# Mutating a nanobody against 4a-hydroxytetrahydrobiopterin dehydratase

A surface that mixes charged groups with nonpolar ones poses a chemical problem: a binder must cover the nonpolar parts without stripping water from charges it cannot pair. The site considered here, on 4a-hydroxytetrahydrobiopterin dehydratase from *Aliicoccus persicus*, was such a mixture, spread over strands and loops. Every structure and outcome below came from computation, and none was measured in a laboratory.

Target sequence: MSVMEQVKKLEDKDWVLKNDDLIVKKFTFENHLDGANFAKKVSVYAEAVIHHPEIRIGYKEVTVGWRTYSEDGLTEKDVAGAKATDRLFKVMF

Starting nanobody: QVQLVESGGGLVQVGGSLRLSCVVSGSIFTGYAMGWYRQAPGKRREMVADILPSGETNYAGSVKGRFTISRDNAKKTSYLQMNNVKPEDTGVYYCRLMGFDTYWGQGTQVTVSS

Folding the sequences together gives this model.
Amino acid sequence: MSVMEQVKKLEDKDWVLKNDDLIVKKFTFENHLDGANFAKKVSVYAEAVIHHPEIRIGYKEVTVGWRTYSEDGLTEKDVAGAKATDRLFKVMF
Amino acid sequence: QVQLVESGGGLVQVGGSLRLSCVVSGSIFTGYAMGWYRQAPGKRREMVADILPSGETNYAGSVKGRFTISRDNAKKTSYLQMNNVKPEDTGVYYCRLMGFDTYWGQGTQVTVSS
């Protein structure tokens, strides 16, 4: 299964493909601190796999974006990152 | 309200050098990665180089060792130094500001002549 086919499946989980090289999802929270803690957990994953997302922490919202700068598009690392992000959210909340 | 303006394109002889500049206007710049892309006639736009806010750089294999990307955060400017140019480097060069939103310049033509 190609990376882009896997991305299509992630769109069913509310991930949005942007510019063919970024997949983004916004997460919402009952309080601001839960969002900050979630962003930290995503960052722990990123350090473990040495592949890092863009993370924006807004008021009771966290937006996570996965991309691979050294490539002409998304890679398996971005798909794995998105899946790990969803798993972390489900486990924590 | 964010605009990217490329300059420095033009005609250059094989083996020569050219420096492209991209000035970002508007309220954003710090925290965004910057990139240079190129498109030859009839081909897809391809990545040439990018530079992260950290200063980390990435290059397409076809330009590695010949091109250097840099940024000047105070001037909100990205540079692409093109050395030892080849005919294959001919195309329209676009700068890109990369974050959750992406912004493109209008492009500047580079033509490598023998």
């Amino acid at each position: 299964m190609s990376v882009m086919e896997q991305v299509k499946k992630l769109e069913d989980k509310d991930w949005v493909l942007k510019n063919d090289d970024l997949i983004v999802k916004k997460f919402t929270f009952e309080n601001h601190l839960d969002g900050a803690n979630f962003a930290k957990k995503v960052s722990v994953y990123a350090e473990a796999v040495i592949h890092h997302p863009e993370i924006r922490i807004g008021y009771k919202e966290v937006t996570v974006g996965w991309r691979t700068y050294s490539e002409d598009g998304l890679t398996e690392k971005d798909v794995a990152g998105a899946k790990a992000t969803d798993r972390l959210f489900k486990v924590m909340f | 309200q964010v605009q990217l303006v490329e300059s420095g394109g033009g005609l250059v002889q094989v083996g020569g050098s050219l420096r492209l500049s991209c000035v970002v206007s508007g309220s954003i710049f710090t925290g965004y990665a910057m990139g240079w892309y190129r498109q030859a006639p009839g081909k897809r736009r391809e990545m040439v180089a990018d530079i992260l806010p950290s200063g980390e750089t990435n290059y397409a294999g076809s330009v590695k060792g010949r091109f250097t990307i840099s940024r000047d955060n105070a001037k909100k400017t990205s540079y692409l130094q093109m050395n030892n140019v080849k005919p294959e480097d001919t195309g329209v060069y676009y700068c890109r500001l990369m974050g959750f939103d992406t912004y493109w310049g209008q492009g500047t033509q580079v033509t490598v002549s023998s």

Numbering is sequential along each chain and follows no antibody scheme. Each variant was a mutation of the nanobody, made on the running best and compared with it, beginning with the starting design.

## Gly99His

Gly99, in CDR3, made a backbone hydrogen bond to the target's Arg67. Once it became histidine, the binder was predicted to grip far more loosely than the running best. No reliable binding arrangement emerged. The backbone here may need a shape, or a closeness to the target, that only glycine allows.

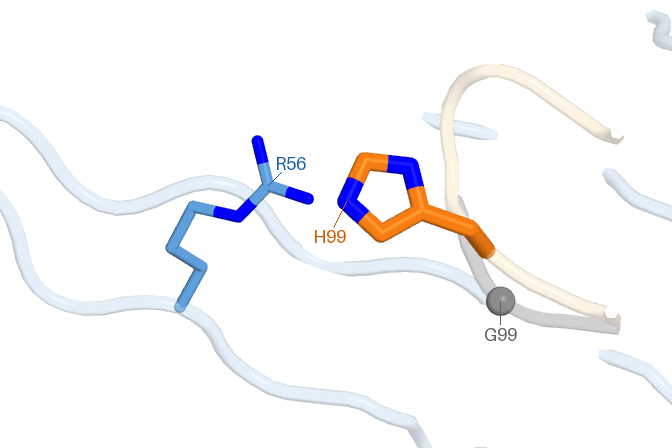
Gly99His near the target's Arg56, with the old side chain gray, the new one orange and target residues blue. The close-ups each come from a single predicted structure, whose polar contacts are dashed; the discussion ignores those that don't recur across predictions.

## Met98Arg

Met98, also in CDR3, lay against the target's Tyr69. Owing to the arginine, the modelled complex weakened greatly, and the binder had no dependable placement. A positive charge was probably a poor substitute for a nonpolar contact, especially near the target's Arg67.

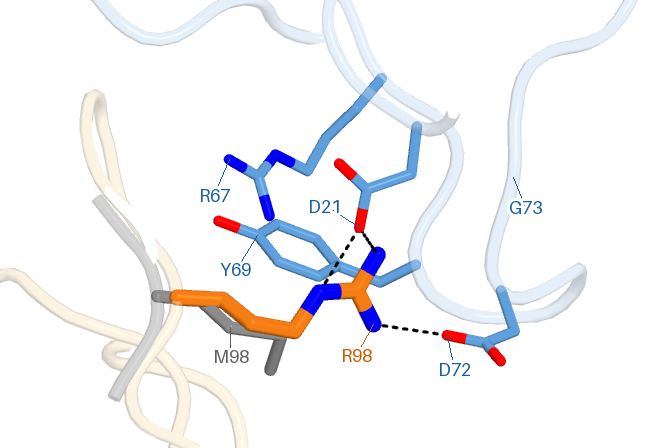
Met98Arg with target residues Asp21, Arg67, Tyr69 and Asp72.

## Thr102Asp

Thr102 of CDR3 only grazed the target's Asn19. When aspartate was introduced, the predicted complex was weaker. Asp102 hydrogen-bonded to Asn19 but sat close to the target's Asp21, and the nanobody's Met47 lost its backbone hydrogen bond to the target's Asp72. Repulsion between the neighboring carboxylates may have outweighed the new bond.

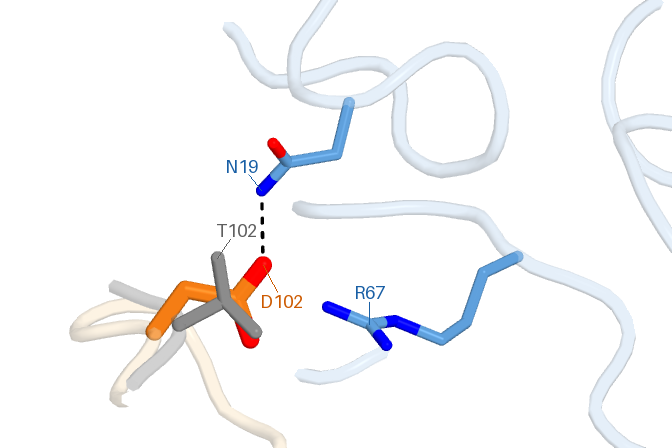
Thr102Asp with target residues Asn19 and Arg67.

## Gly99Glu

Glutamate was placed at position 99, where glycine's backbone bonded to the target's Arg67. The predicted effect on binding was strongly unfavorable, leaving the docking uncertain. Since histidine and glutamate fared alike, the likelier cause was having a side chain at all.

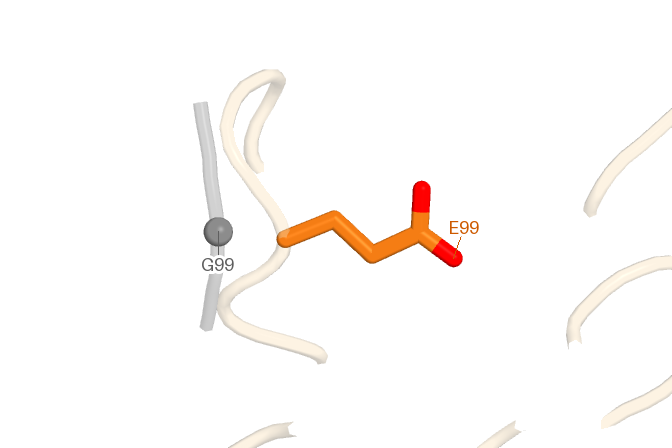
Gly99Glu, with no target residue near enough to be drawn.

## Phe100Tyr

Phe100 of CDR3 rested on the target's strands, touching Val24, Glu54, Ile55, Arg56, Thr63 and Val64. Once it became tyrosine, the expected grip was much looser, and no trustworthy pose was found. The added hydroxyl may have lacked room, or been buried without a partner.

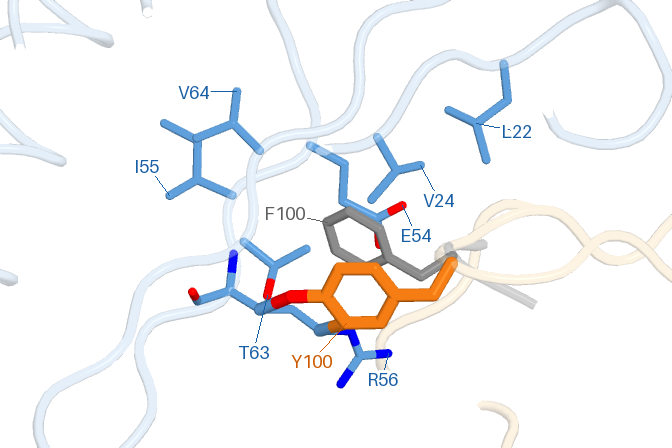
Phe100Tyr with target residues including Val24, Glu54, Arg56 and Thr63.

## Asp50Glu

Asp50, in CDR2, touched the target's Tyr69. Owing to its replacement by glutamate, the computed complex weakened. Glu50 still touched Tyr69, but the backbone bond from the nanobody's Met47 to the target's Asp72 disappeared. With the charge unchanged, the extra length may have nudged this loop of the target away.

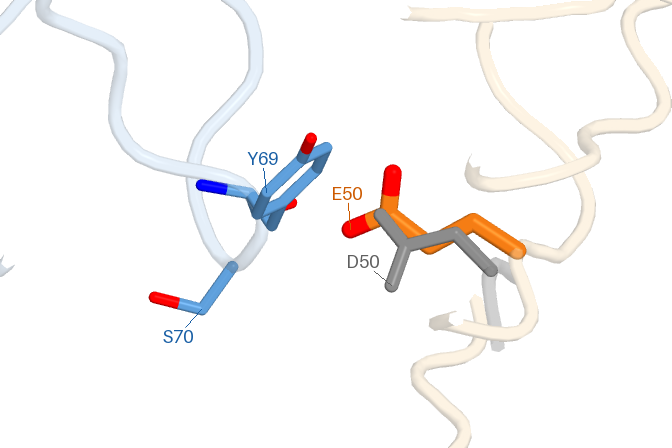
Asp50Glu with target residues Tyr69 and Ser70.

## Phe100Leu

Leucine replaced the phenylalanine that spanned the target's strands from Val24 to Arg56 and Thr63. When it was introduced, the modelled complex was tighter, and this variant became the running best.

Leu100 covered less surface, contacting Glu54, Arg56 and Thr63, while the nanobody's Asp101 gained a salt bridge to Arg56. A smaller side chain that remained nonpolar plausibly let the loop settle where those charges could pair.

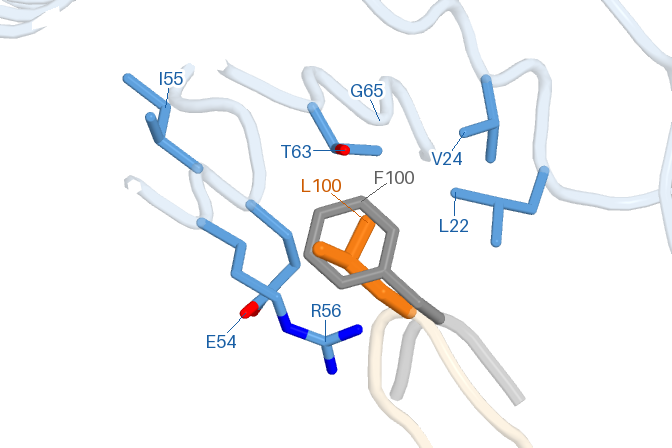
Phe100Leu with target residues including Val24, Glu54, Arg56 and Thr63.

## Arg96Lys

Arg96 of CDR3 formed a salt bridge with the target's Asp21, although it also lay near the like-charged Arg67. On the Leu100 background, lysine was predicted to be highly unfavorable for binding, and gave no settled pose. Positive charge alone was apparently insufficient: arginine's reach and its flat, hydrogen-bonding guanidinium group may both have mattered.

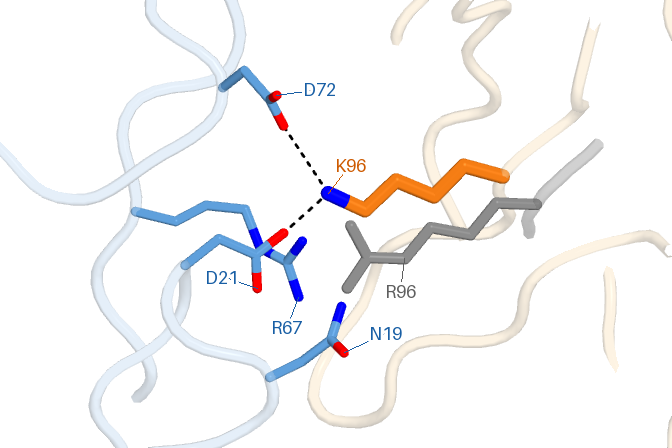
Arg96Lys with target residues Asn19, Asp21, Arg67 and Asp72.

## Met98Gln

Glutamine replaced the methionine lying against the target's Tyr69. Once this mutation was made, the predicted hold was far looser than that of the running best, with no credible docking. Glutamine is about as long as methionine and uncharged, so this result, together with the arginine one, pointed to a need for nonpolar character.

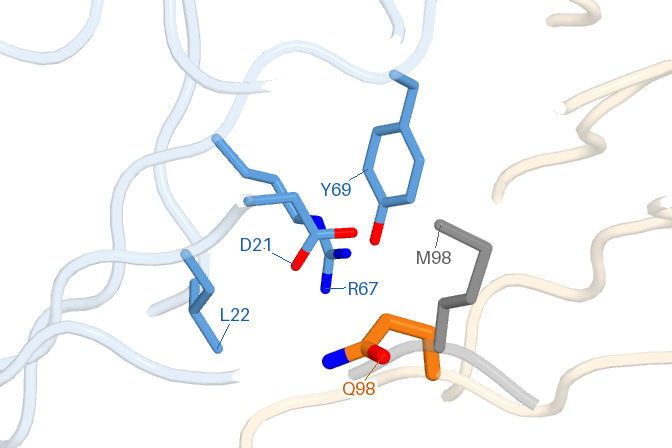
Met98Gln with target residues Asp21, Leu22, Arg67 and Tyr69.

## Leu52Tyr

Leu52, in CDR2, also leaned on the target's Tyr69. Owing to the change to tyrosine, the modelled complex weakened sharply, and the binder's position became uncertain. The larger, rigid ring may not have fitted beside Tyr69.

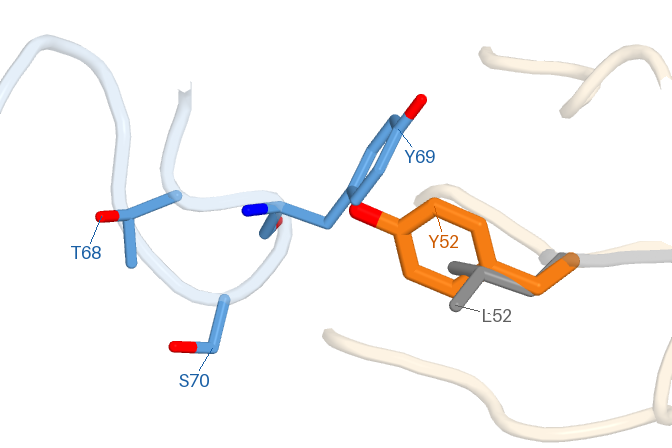
Leu52Tyr laid onto the earlier design's pose, with target residues Thr68, Tyr69 and Ser70.

## Asp50Trp

Tryptophan replaced the aspartate bordering the target's Tyr69. When it was introduced, the predicted complex was much weaker and had no reliable geometry. The modestly longer glutamate had already cost something, so the greater cost of tryptophan suggested limited space, though losing the charge could also have contributed.

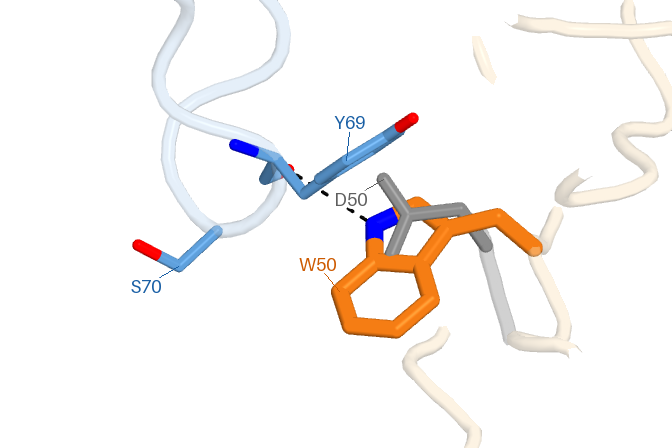
Asp50Trp with target residues Tyr69 and Ser70.

## Leu52Asn

Asparagine took the place of the leucine contacting the target's Tyr69. The computed effect on binding was very unfavorable. Asn52 made no lasting contact with the target, and the nanobody's Met47 lost its backbone bond to Asp72. With tyrosine also disfavored, the position seemed to need a nonpolar group of moderate size.

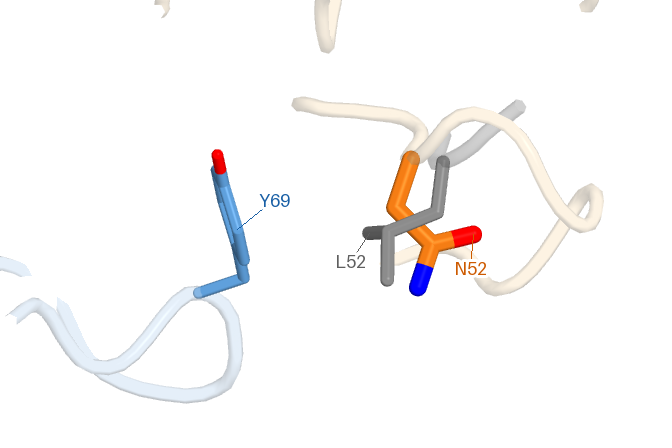
Leu52Asn with the target's Tyr69.

## Met98Phe

Phenylalanine replaced the methionine next to the target's Tyr69. Once this mutation was made, the binder was predicted to grip more tightly, and the variant carrying Leu100 and Phe98 became the running best.

Phe98 contacted both Tyr69 and Arg67. Elsewhere, the nanobody's Met47 gained contact with the target's Ser70, and Thr102 gained a hydrogen bond to the target's Asn19. An aromatic ring can lie against both a tyrosine and an arginine, and it probably extended the nonpolar contact that the polar substitutions had given up.

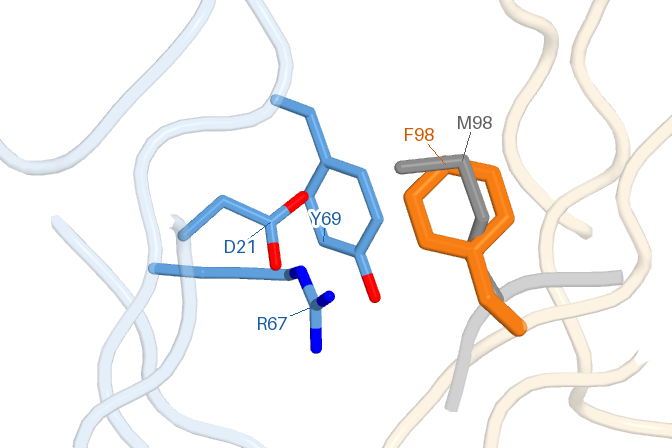
Met98Phe with target residues Asp21, Arg67 and Tyr69.

## Leu100Gln

Leu100 sat against the target's Glu54, Arg56 and Thr63. Owing to the switch to glutamine, the expected binding weakened greatly, and no convincing pose remained. Although these target residues are polar, leucine probably lay on the hydrocarbon parts of their side chains, where an amide would gain little for the water it shed.

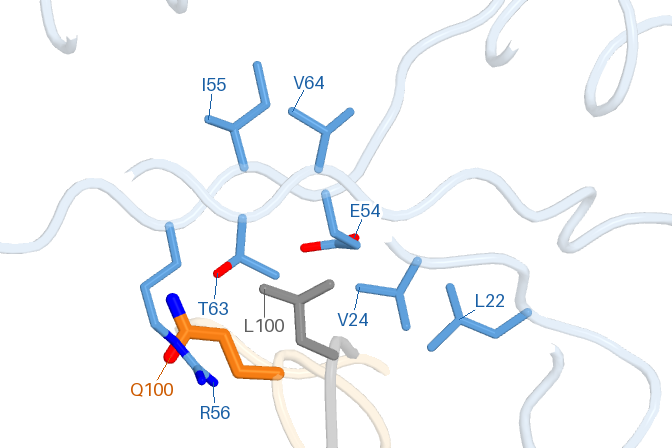
Leu100Gln laid onto the earlier design's pose, with target residues including Val24, Glu54, Arg56 and Thr63.

## Thr30Ser

Thr30, in CDR1, had no persistent contact with the target. When serine was introduced, the predicted complex was essentially no different, and the running best was retained. Ser30 likewise stayed clear of the target, so the missing methyl group presumably had little to affect.

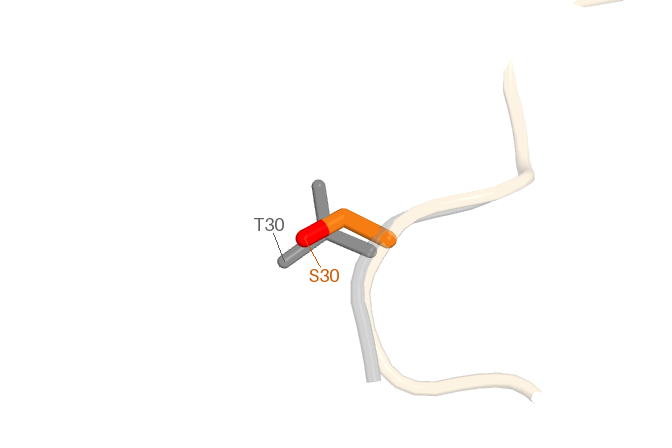
Thr30Ser, with no target residue close enough to be shown.

## Leu100Thr

Threonine replaced the leucine resting on the target's Glu54, Arg56 and Thr63. It was predicted to be strongly unfavorable for binding, with no well-defined docking. Being short and polar, it probably could not cover this patch. Tyrosine, glutamine and threonine all brought a polar group here, and all fared much worse than the nonpolar residue they replaced.

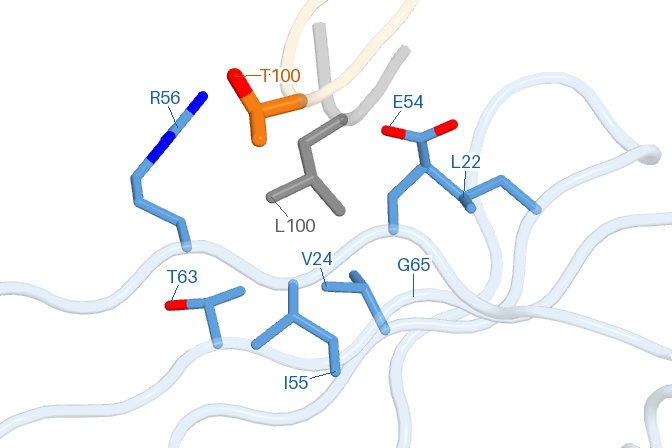
Leu100Thr laid onto the earlier design's pose, with target residues including Val24, Glu54, Arg56 and Thr63.

## Arg96Glu

Glutamate reversed the charge of Arg96, which paired with the target's Asp21 and lay near its Arg67. Once this mutation was made, the modelled grip was far looser, and the binder could not be placed reliably. Any attraction to Arg67 apparently failed to make up for losing the salt bridge and facing Asp21 with a like charge.

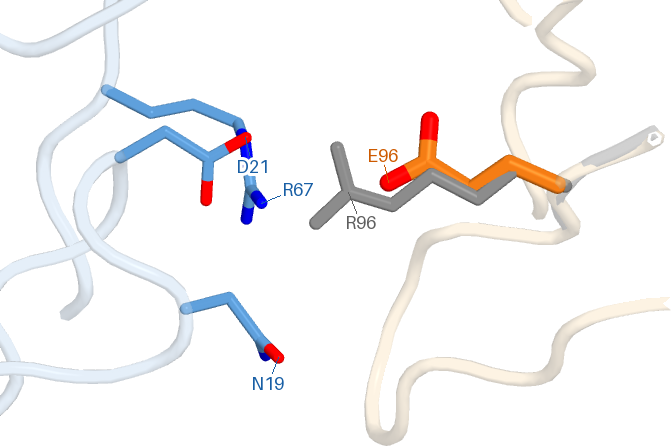
Arg96Glu laid onto the earlier design's pose, with target residues Asn19, Asp21 and Arg67.

## Thr102Ile

In the running best, Thr102 hydrogen-bonded to the target's Asn19. Owing to the change to isoleucine, the predicted complex weakened severely and had no dependable pose. Isoleucine keeps threonine's branching but is bulkier and lacks the hydroxyl. Together with the aspartate result, this suggested a preference for a small, neutral, polar residue.

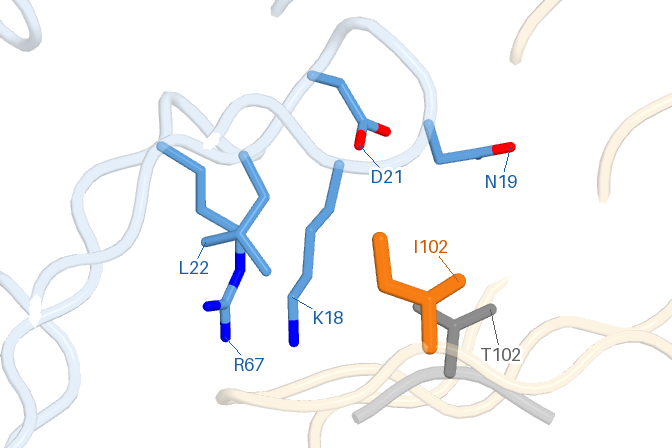
Thr102Ile with target residues including Lys18, Asn19, Asp21 and Arg67.

## What this target wants from a binder

The best design overall was Met98Phe/Phe100Leu. It was predicted to bind far better than the start, and its interface was modelled with confidence.

Final nanobody: QVQLVESGGGLVQVGGSLRLSCVVSGSIFTGYAMGWYRQAPGKRREMVADILPSGETNYAGSVKGRFTISRDNAKKTSYLQMNNVKPEDTGVYYCRLFGLDTYWGQGTQVTVSS

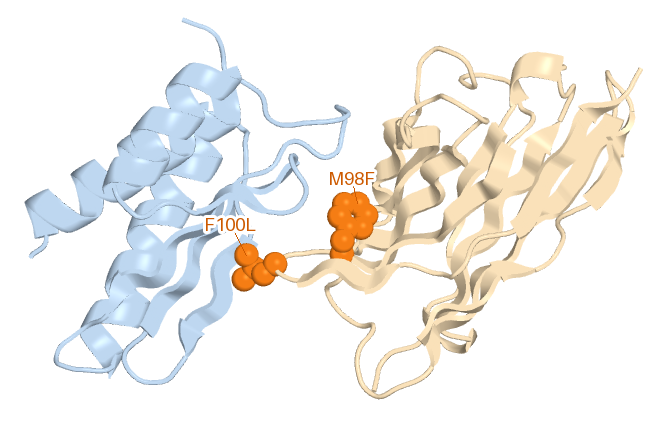
The whole final complex, with the target pale blue, the binder pale orange and the Met98Phe/Phe100Leu side chains as orange spheres.

The predictions favored a closely fitted surround for the target's Tyr69, supplied by the nanobody's Ala33, Asp50, Leu52, Asn58 and Phe98. Position 98 did best with an aromatic ring that also reached Arg67, position 52 with a medium-sized nonpolar side chain, and position 50 with the short aspartate. Nearby, the framework residue Met47 contacted the target's Ser70 and made a backbone bond to Asp72. Ala33, Met47 and Asn58 were never varied, so their preferences remained unknown.

Along the rest of CDR3, the predictions favored arginine at 96 to pair with the target's Asp21, and glycine at 99 for its backbone bond to Arg67. They favored leucine at 100 against the strands, with the unvaried Asp101 pairing with the target's Arg56, and threonine at 102 to bond with Asn19.

The changes predicted to weaken binding were polar groups at 52, 98 or 100, extra bulk at 50 or 52, and either side chain tried at 99. Negative charge near the target's Asp21, isoleucine at 102, and even lysine for arginine at 96 were also disfavored.